Scientist: Which surface does this nanobody cover on its target, a dinitrogenase iron-molybdenum cofactor biosynthesis protein from the Terrabacteria group?

Target: MKIAVSAQGKSVEAAVDPRFGRCPYLVIVDTATMDAEGMDNPGALAGTGAGVAAAQIAADAGAEAVITGVVGPHAFEALSSGKIRAYGPAKGSVRDAVEQFQAGQLGELQQPNAPLHAGDRRHLT

Starting binder: QVQLVESGGGLVQAGGSLRLSCVVSGSVSSRYVMGWYRQAPGKQRELVAAISSLGIISYVDSVKGRFTISKDNAKKTVYLQMNSLKPEDTADYFCNLVPFSNFNNEVWGQGTQVTVSS

Folding the sequences together gives this model.
Amino acid sequence: MKIAVSAQGKSVEAAVDPRFGRCPYLVIVDTATMDAEGMDNPGALAGTGAGVAAAQIAADAGAEAVITGVVGPHAFEALSSGKIRAYGPAKGSVRDAVEQFQAGQLGELQQPNAPLHAGDRRHLT
Amino acid sequence: QVQLVESGGGLVQAGGSLRLSCVVSGSVSSRYVMGWYRQAPGKQRELVAAISSLGIISYVDSVKGRFTISKDNAKKTVYLQMNSLKPEDTADYFCNLVPFSNFNNEVWGQGTQVTVSS
């Protein structure tokens, strides 16, 4: 199956970006072959609606799931609307995250796992 | 050149409904995100709802269950159905389009005013 990993770079050696939607890149991994393709996520530059744009990019690439650190309420709604499952929280490299996913060590998120966005107040650590 | 024209704003009593329309003219990428934004006087413009060309949707929490975004591809139109309107929904509402062919080439409409009286 194909999965999308939120990433700070285009390779499996890049760090996972903890934020779905606002990450600069998505790394698309085919779990059957372990082939990987890094893609820009220019939706992060759109300001708002970034989660919808990122979800569409993942869907267009054929991803059935995403691996990320945190998913806010808006990004979770976008992924659910696109029928894409979210897994996390992940950390380390993209490679590390994919290995954890294949080992069954990442849980599927059933609800958002980031604080509600309330203007400038954010609790990201 | 892509242009966006909003319509459907007006004055409505609290609890009422309005339907906004955003008509897209010109040649647009087959991949895009469109959104409805609003700006009250003295406030920053904020996203209300977004819809992608594939139909992926998101809403801001304050409108969930009350507003519905949808599109009609044949009419090249995106709608915002606003139900159970509250005075705090009073704002200028703007349609936006971001084409995937060039994310730096976003397009905005001129806006349509929604006023909700108590």

Colleague: A mostly helical patch. Numbered sequentially along each chain, it has a nonpolar stretch around Pro42, Val52 and Ala53, with polar Thr48, Gln56, Asp60 and Glu77 nearby. The structures are computed, and every effect on binding is a judgment from the predicted interface, with nothing measured.

Scientist: Would glutamine in place of the binder's Val98, with proline in place of Phe103, likely compromise its hold?

Colleague: Yes, the predicted hold weakens. In CDR3, Phe103 rests against the target's Pro42, Gly43 and Ala53, whereas proline only grazes Pro42 and Leu45. Gln98 merely brushes the target loop around Thr48. Either mutation could be responsible, and the starting design remains the parent.

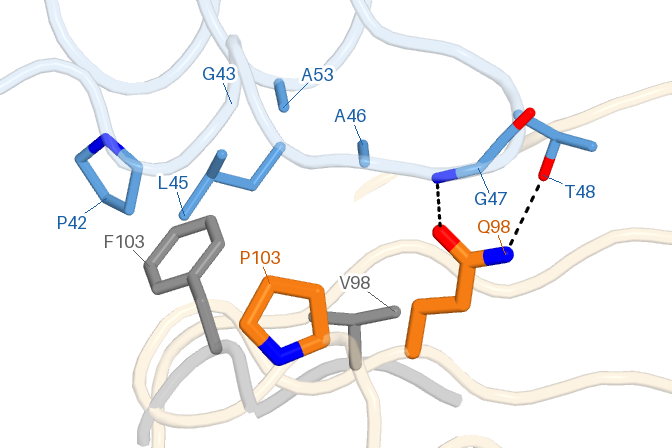
Proline in place of Phe103 and glutamine in place of Val98 near the target's Pro42 and Thr48, with old side chains gray, new ones orange and target residues blue. Here and below, any dashes link polar atoms that lie close in one sampled model; only those that persist from model to model count as bonds in the text.

Scientist: Would lysine in place of Tyr32, methionine in place of Ser58 and phenylalanine in place of Tyr59 tighten or loosen the grip?

Colleague: Loosen it, by the prediction. In the parent, Tyr32 and Ser58 make only glancing contact, and Tyr59's backbone hydrogen-bonds to the target's Glu77. This design has no reliable pose to explain the loss.

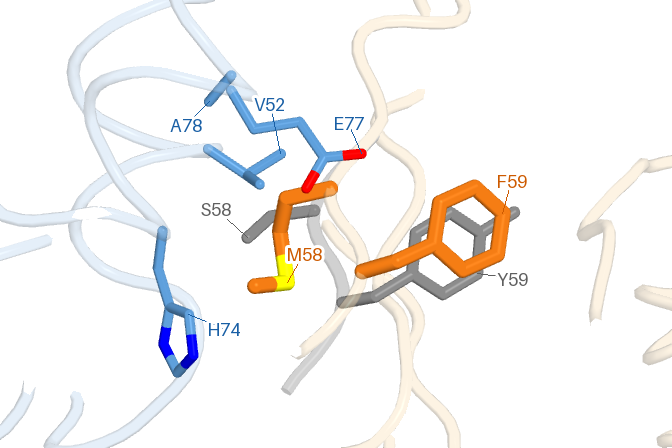
Methionine in place of Ser58 and phenylalanine in place of Tyr59, with the target's His74 and Glu77.

Scientist: In what direction, if any, would leucine in place of Arg31, threonine in place of Val33 and arginine in place of Ser58 move binding?

Colleague: Sharply downward, as modelled. Leucine cannot keep Arg31's salt bridge to the target's Asp60, and threonine brings a hydroxyl to where Val33 meets nonpolar Val52 and Ala53. Both are plausible costs, as is arginine's bulk, but no dependable pose emerges.

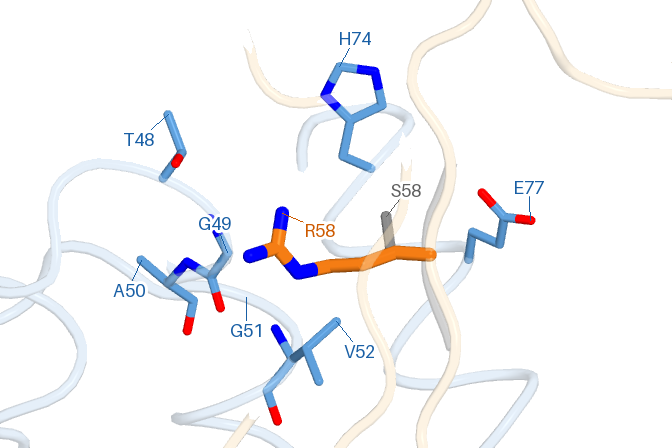
Arginine in place of Ser58, laid onto the parent's pose near the target's Val52, His74 and Glu77.

Scientist: Would you expect leucine in place of Ile57, isoleucine in place of Phe100 and proline in place of Phe103 to help the binder engage?

Colleague: Yes, they should help. Leu57 keeps the backbone hydrogen bond to the target's Ser81 and adds packing there. Ile100 covers the target's Ala53, Gln56 and Ile57, as phenylalanine does. Pro103 trades Gly43 and Ala53 for Leu45 and Ala46, keeping Pro42, and the binder's Ser58 gains a hydrogen bond to Glu77. The credit can't be divided, and this design becomes the parent.

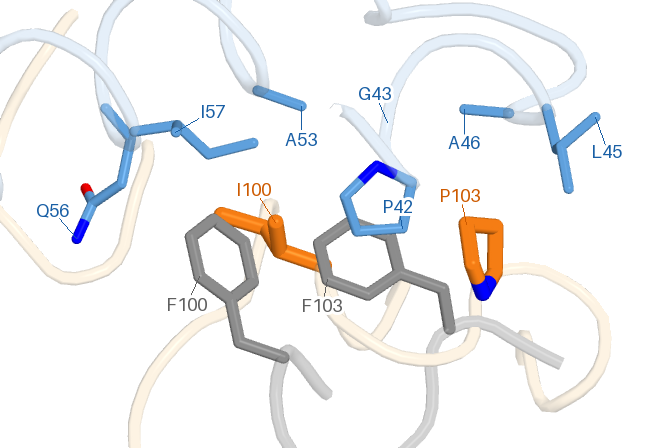
Isoleucine in place of Phe100 and proline in place of Phe103, with the target's Pro42, Leu45, Ala53 and Ile57.

Scientist: Does arginine in place of Ile100, with asparagine in place of Ser101, leave binding intact?

Colleague: No, predicted binding is badly impaired. Arg100 forms a salt bridge with the target's Asp60 but gives up packing on Ala53 and Gln56. Asn101 makes no lasting contact, and the binder's Pro103 slips off Leu45 and Ala46. The new charge pair apparently can't repay the lost packing.

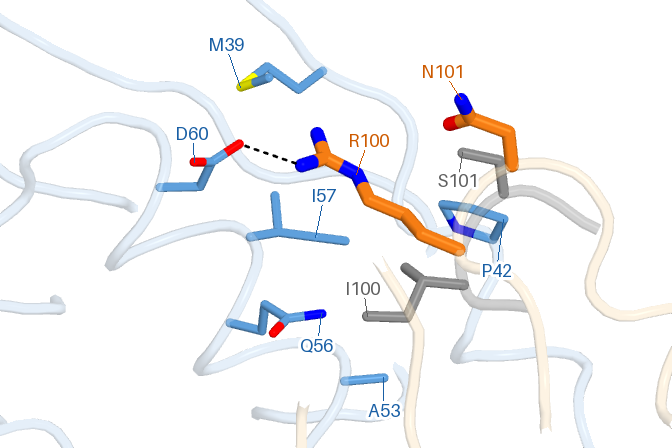
Arginine in place of Ile100 and asparagine in place of Ser101, with the target's Ala53, Ile57 and Asp60.

Scientist: Would ordering isoleucine in place of Ser58, phenylalanine in place of Tyr59 and threonine in place of Ser101 give me a better binder?

Colleague: No, a roughly equivalent one is expected. Ile58 exchanges hydrogen bonds to the target's His74 and Glu77 for packing against those residues, Val52 and Ala78, perhaps an even trade. Phe59 retains the backbone bond, and Thr101 still just skims Pro42. The parent stays.

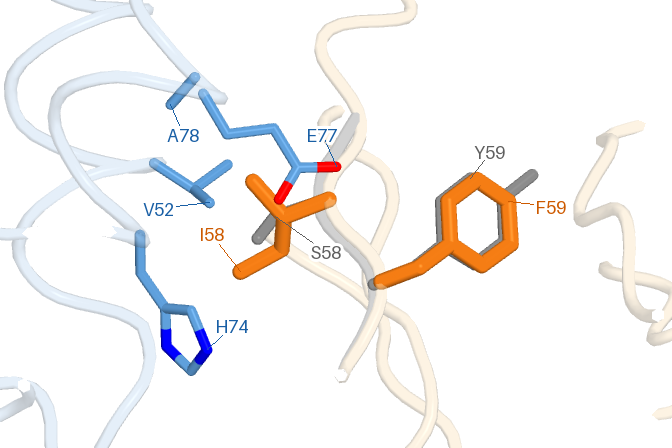
Isoleucine in place of Ser58 and phenylalanine in place of Tyr59, with the target's Val52, His74, Glu77 and Ala78.

Scientist: Would histidine in place of Tyr59 likely compromise the hold?

Colleague: Unlikely; the modelled hold tightens. His59 keeps the backbone bond to the target's Glu77 and adds a side-chain hydrogen bond. A ring nitrogen suits a carboxylate partner, which may explain the gain even though the binder's Ser58 loses its hydrogen bonds. This is the new parent.

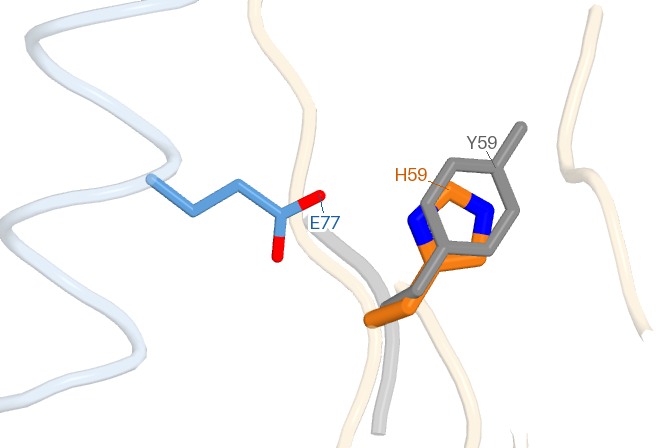
Histidine in place of Tyr59 beside the target's Glu77.

Scientist: Would phenylalanine in place of Val33 and threonine in place of Ser52 tighten or loosen the grip?

Colleague: They're predicted to tighten it. In CDR1, Phe33 extends valine's coverage of the target's Val52 and Ala53 to Gly49, where the absence of a side chain probably leaves room for a ring. Thr52 keeps serine's hydrogen bond to Gln56. The binder's Ser53 loses a bond there, but Leu47's backbone and Ser58 now bond to the target's His74. Both mutations carry forward into the parent.

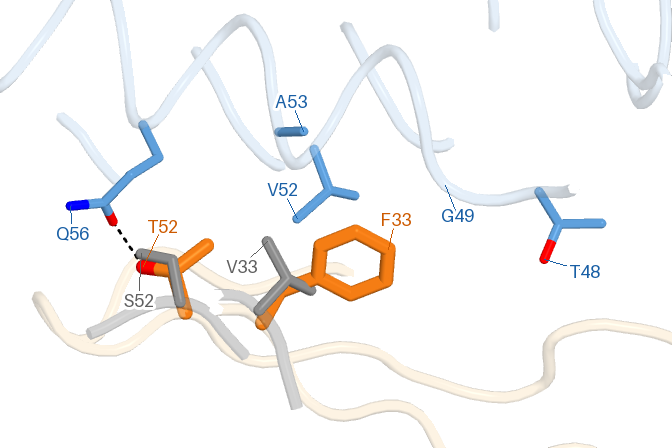
Phenylalanine in place of Val33 and threonine in place of Ser52, with the target's Gly49, Val52, Ala53 and Gln56.

Scientist: Which way, if any, would valine in place of Phe33 and aspartate in place of Glu106 move binding?

Colleague: Downward, in the prediction. Valine no longer reaches the target's Gly49, and the binder's Leu47 loses its backbone bond to His74. Neither acid at binder position 106 touches the target steadily, so the missing ring is the likelier cause.

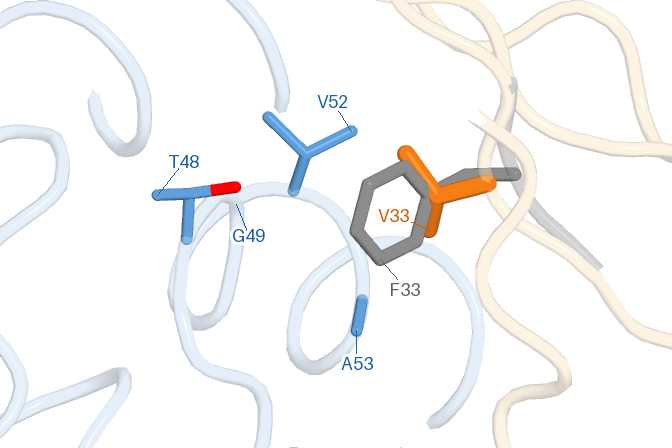
Valine in place of Phe33, with the target's Gly49, Val52 and Ala53.

Scientist: Would you expect glutamine in place of Val98, on its own, to help engagement?

Colleague: No, predicted engagement seems unaffected. Valine only grazes the target's Ala46, while glutamine hydrogen-bonds to Thr48's backbone. But the binder's Phe33 loses contact with Ala53, which may offset that. The parent keeps valine.

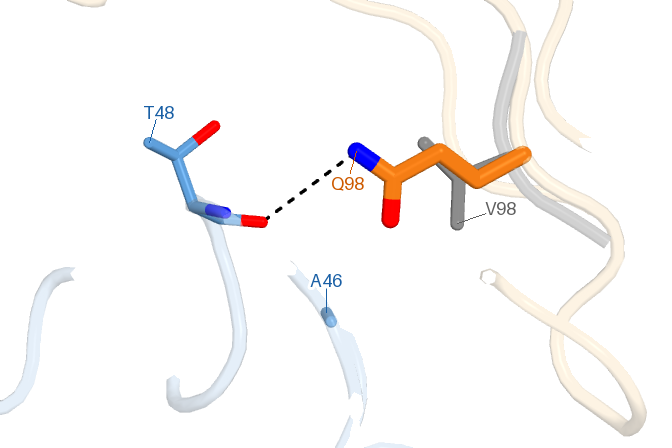
Glutamine in place of Val98, with the target's Ala46 and Thr48.

Scientist: Does combining proline in place of Ser29, serine in place of Thr52 and glutamine in place of Val98 leave binding intact?

Colleague: No, computed binding drops steeply. Position 29 stays clear of the target and Ser52 still bonds to Gln56, but the binder's Phe33 leaves Val52 and Leu47 leaves His74. Gln98, now only brushing the target, is neutral alone. That suggests a stiffened CDR1, threonine's lost methyl group or the combination.

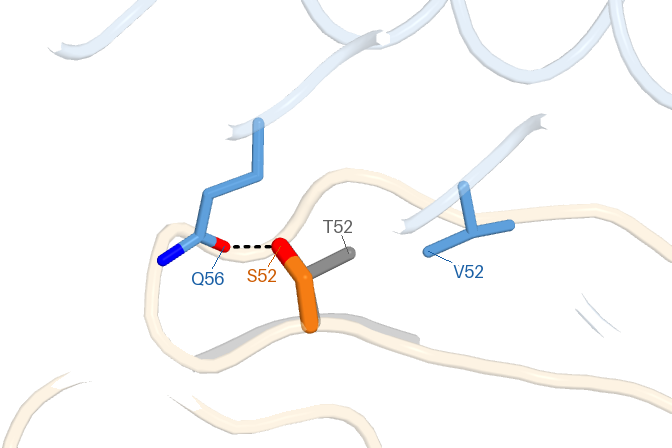
Serine in place of Thr52, with the target's Val52 and Gln56.

Scientist: Would ordering glycine in place of Pro103 give me a better binder?

Colleague: No, a much worse one is predicted. Proline sits against the target's Pro42, Leu45 and Ala46, and glycine holds none of them. Losing the ring probably costs both nonpolar contact and loop rigidity.

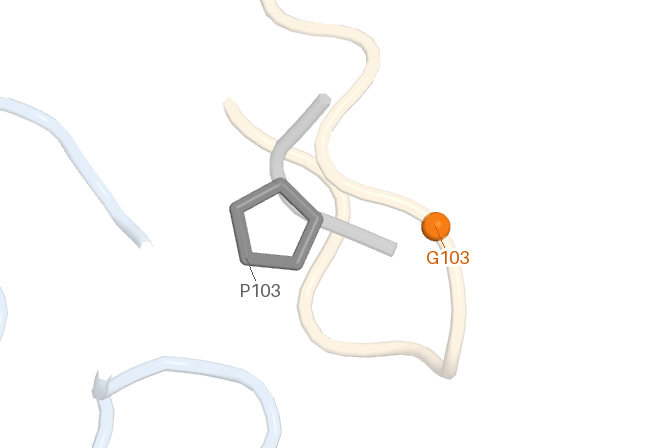
Glycine in place of Pro103, with the parent laid onto the new pose and no target residue close enough to draw.

Scientist: Would asparagine in place of Ser58 likely compromise the hold?

Colleague: Yes, severely, as modelled. Asparagine touches the target's Val52, His74 and Glu77 but lacks serine's hydrogen bond to His74, and the binder's Leu47 also loses His74. Isoleucine is tolerated here in an earlier design, so an amide buried without a partner may matter more than size.

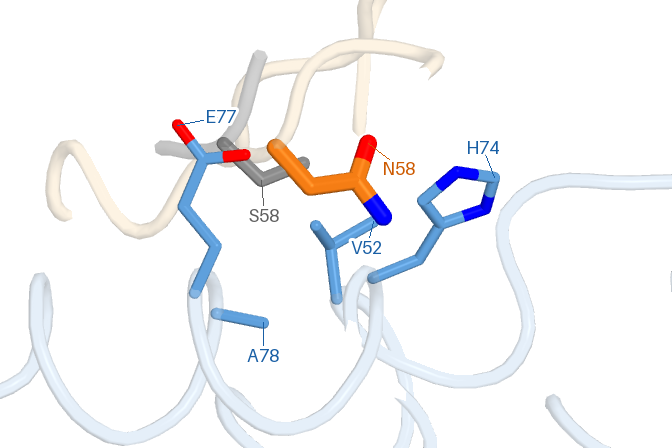
Asparagine in place of Ser58, with the target's Val52, His74 and Glu77.

Scientist: Would arginine in place of Pro103 tighten or loosen the grip?

Colleague: It should loosen it greatly. Of proline's target partners, arginine keeps only Ala46, and the binder's Phe33 comes away from Gly49 and Val52. A long, charged side chain seems ill suited to this nonpolar spot.

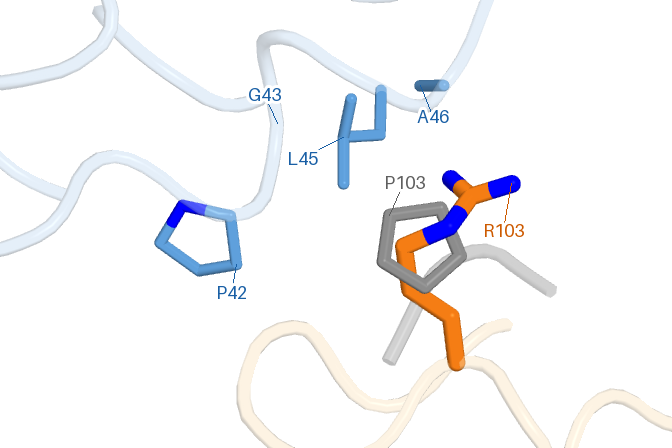
Arginine in place of Pro103, with the target's Pro42, Leu45 and Ala46.

Scientist: Where would valine in place of Ile100 and glutamine in place of Pro103 move binding?

Colleague: Far downward, the prediction says. Valine shortens the side chain covering the target's Ala53, Gln56 and Ile57, and glutamine brings polarity to Pro42 and Leu45. Either might hurt, but the pose is too uncertain to show how.

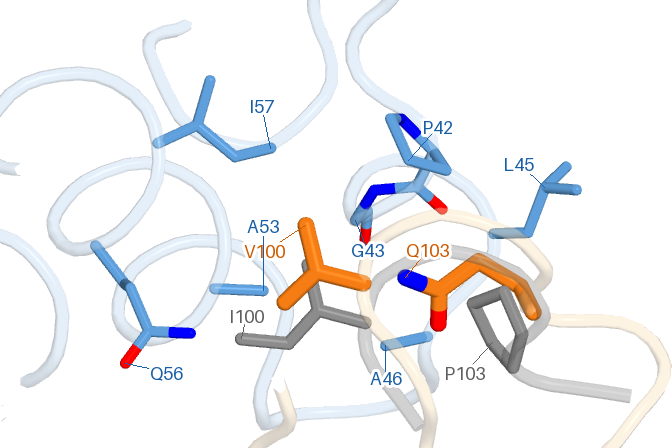
Valine in place of Ile100 and glutamine in place of Pro103, with the target's Pro42, Leu45, Ala53 and Ile57.

Scientist: Would you expect isoleucine in place of Phe33, leucine in place of Ile100 and phenylalanine in place of Pro103 to help engagement?

Colleague: No, they should hinder it greatly. Among their target partners, Ile33 retains only Ala53 and Leu100 only Gln56. Phe103 spreads over Pro42, Gly43, Ala46 and Ala53, yet the binder's hydrogen bonds to His74 disappear. All these side chains are nonpolar, so shape seems to matter too.

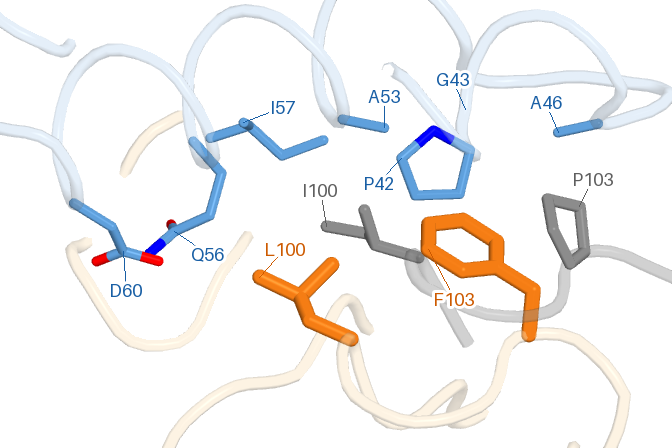
Phenylalanine in place of Pro103 and leucine in place of Ile100, with the target's Pro42, Ala46, Ala53 and Gln56.

Scientist: Which design is best overall?

Colleague: The parent carrying Phe33, Thr52, Leu57, His59, Ile100 and Pro103. Its interface is confidently modelled, and it is predicted to bind far better than the start.

Its sequence: QVQLVESGGGLVQAGGSLRLSCVVSGSVSSRYFMGWYRQAPGKQRELVAAITSLGILSHVDSVKGRFTISKDNAKKTVYLQMNSLKPEDTADYFCNLVPISNPNNEVWGQGTQVTVSS

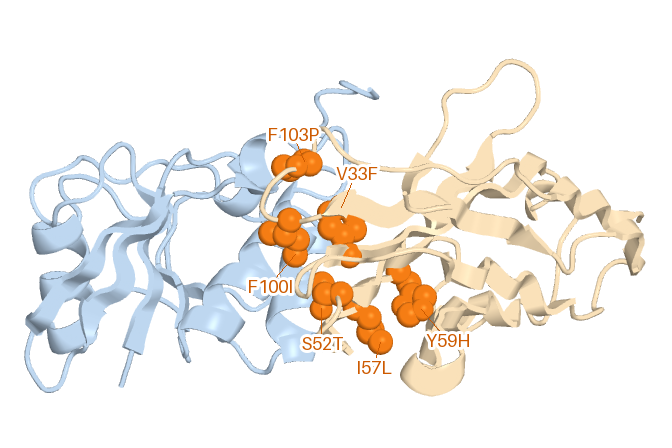
The final complex, target pale blue and binder pale orange, with side chains that differ from the start as orange spheres.

Scientist: So what does this target want from a binder?

Colleague: The predictions favor closely fitted nonpolar side chains: Phe33 over the target's Gly49, Val52 and Ala53, Ile100 against its Ala53, Gln56 and Ile57, and Pro103 on its Pro42, Leu45 and Ala46. The binder's Ile56 and Leu57 add packing around the target's Ala78 and Ser81.

Around these, they favor matched polar partners from binder to target: Arg31 to Asp60, Tyr37 to Thr48, Thr52 to Gln56, Ser58 and Leu47's backbone to His74, and His59 and Lys64 to Glu77. They argue against glycine or arginine at binder position 103 and asparagine at 58. Less certainly, since those mutations come in combinations, they discourage shrinking Phe33 or trading Ile100's packing for a charge.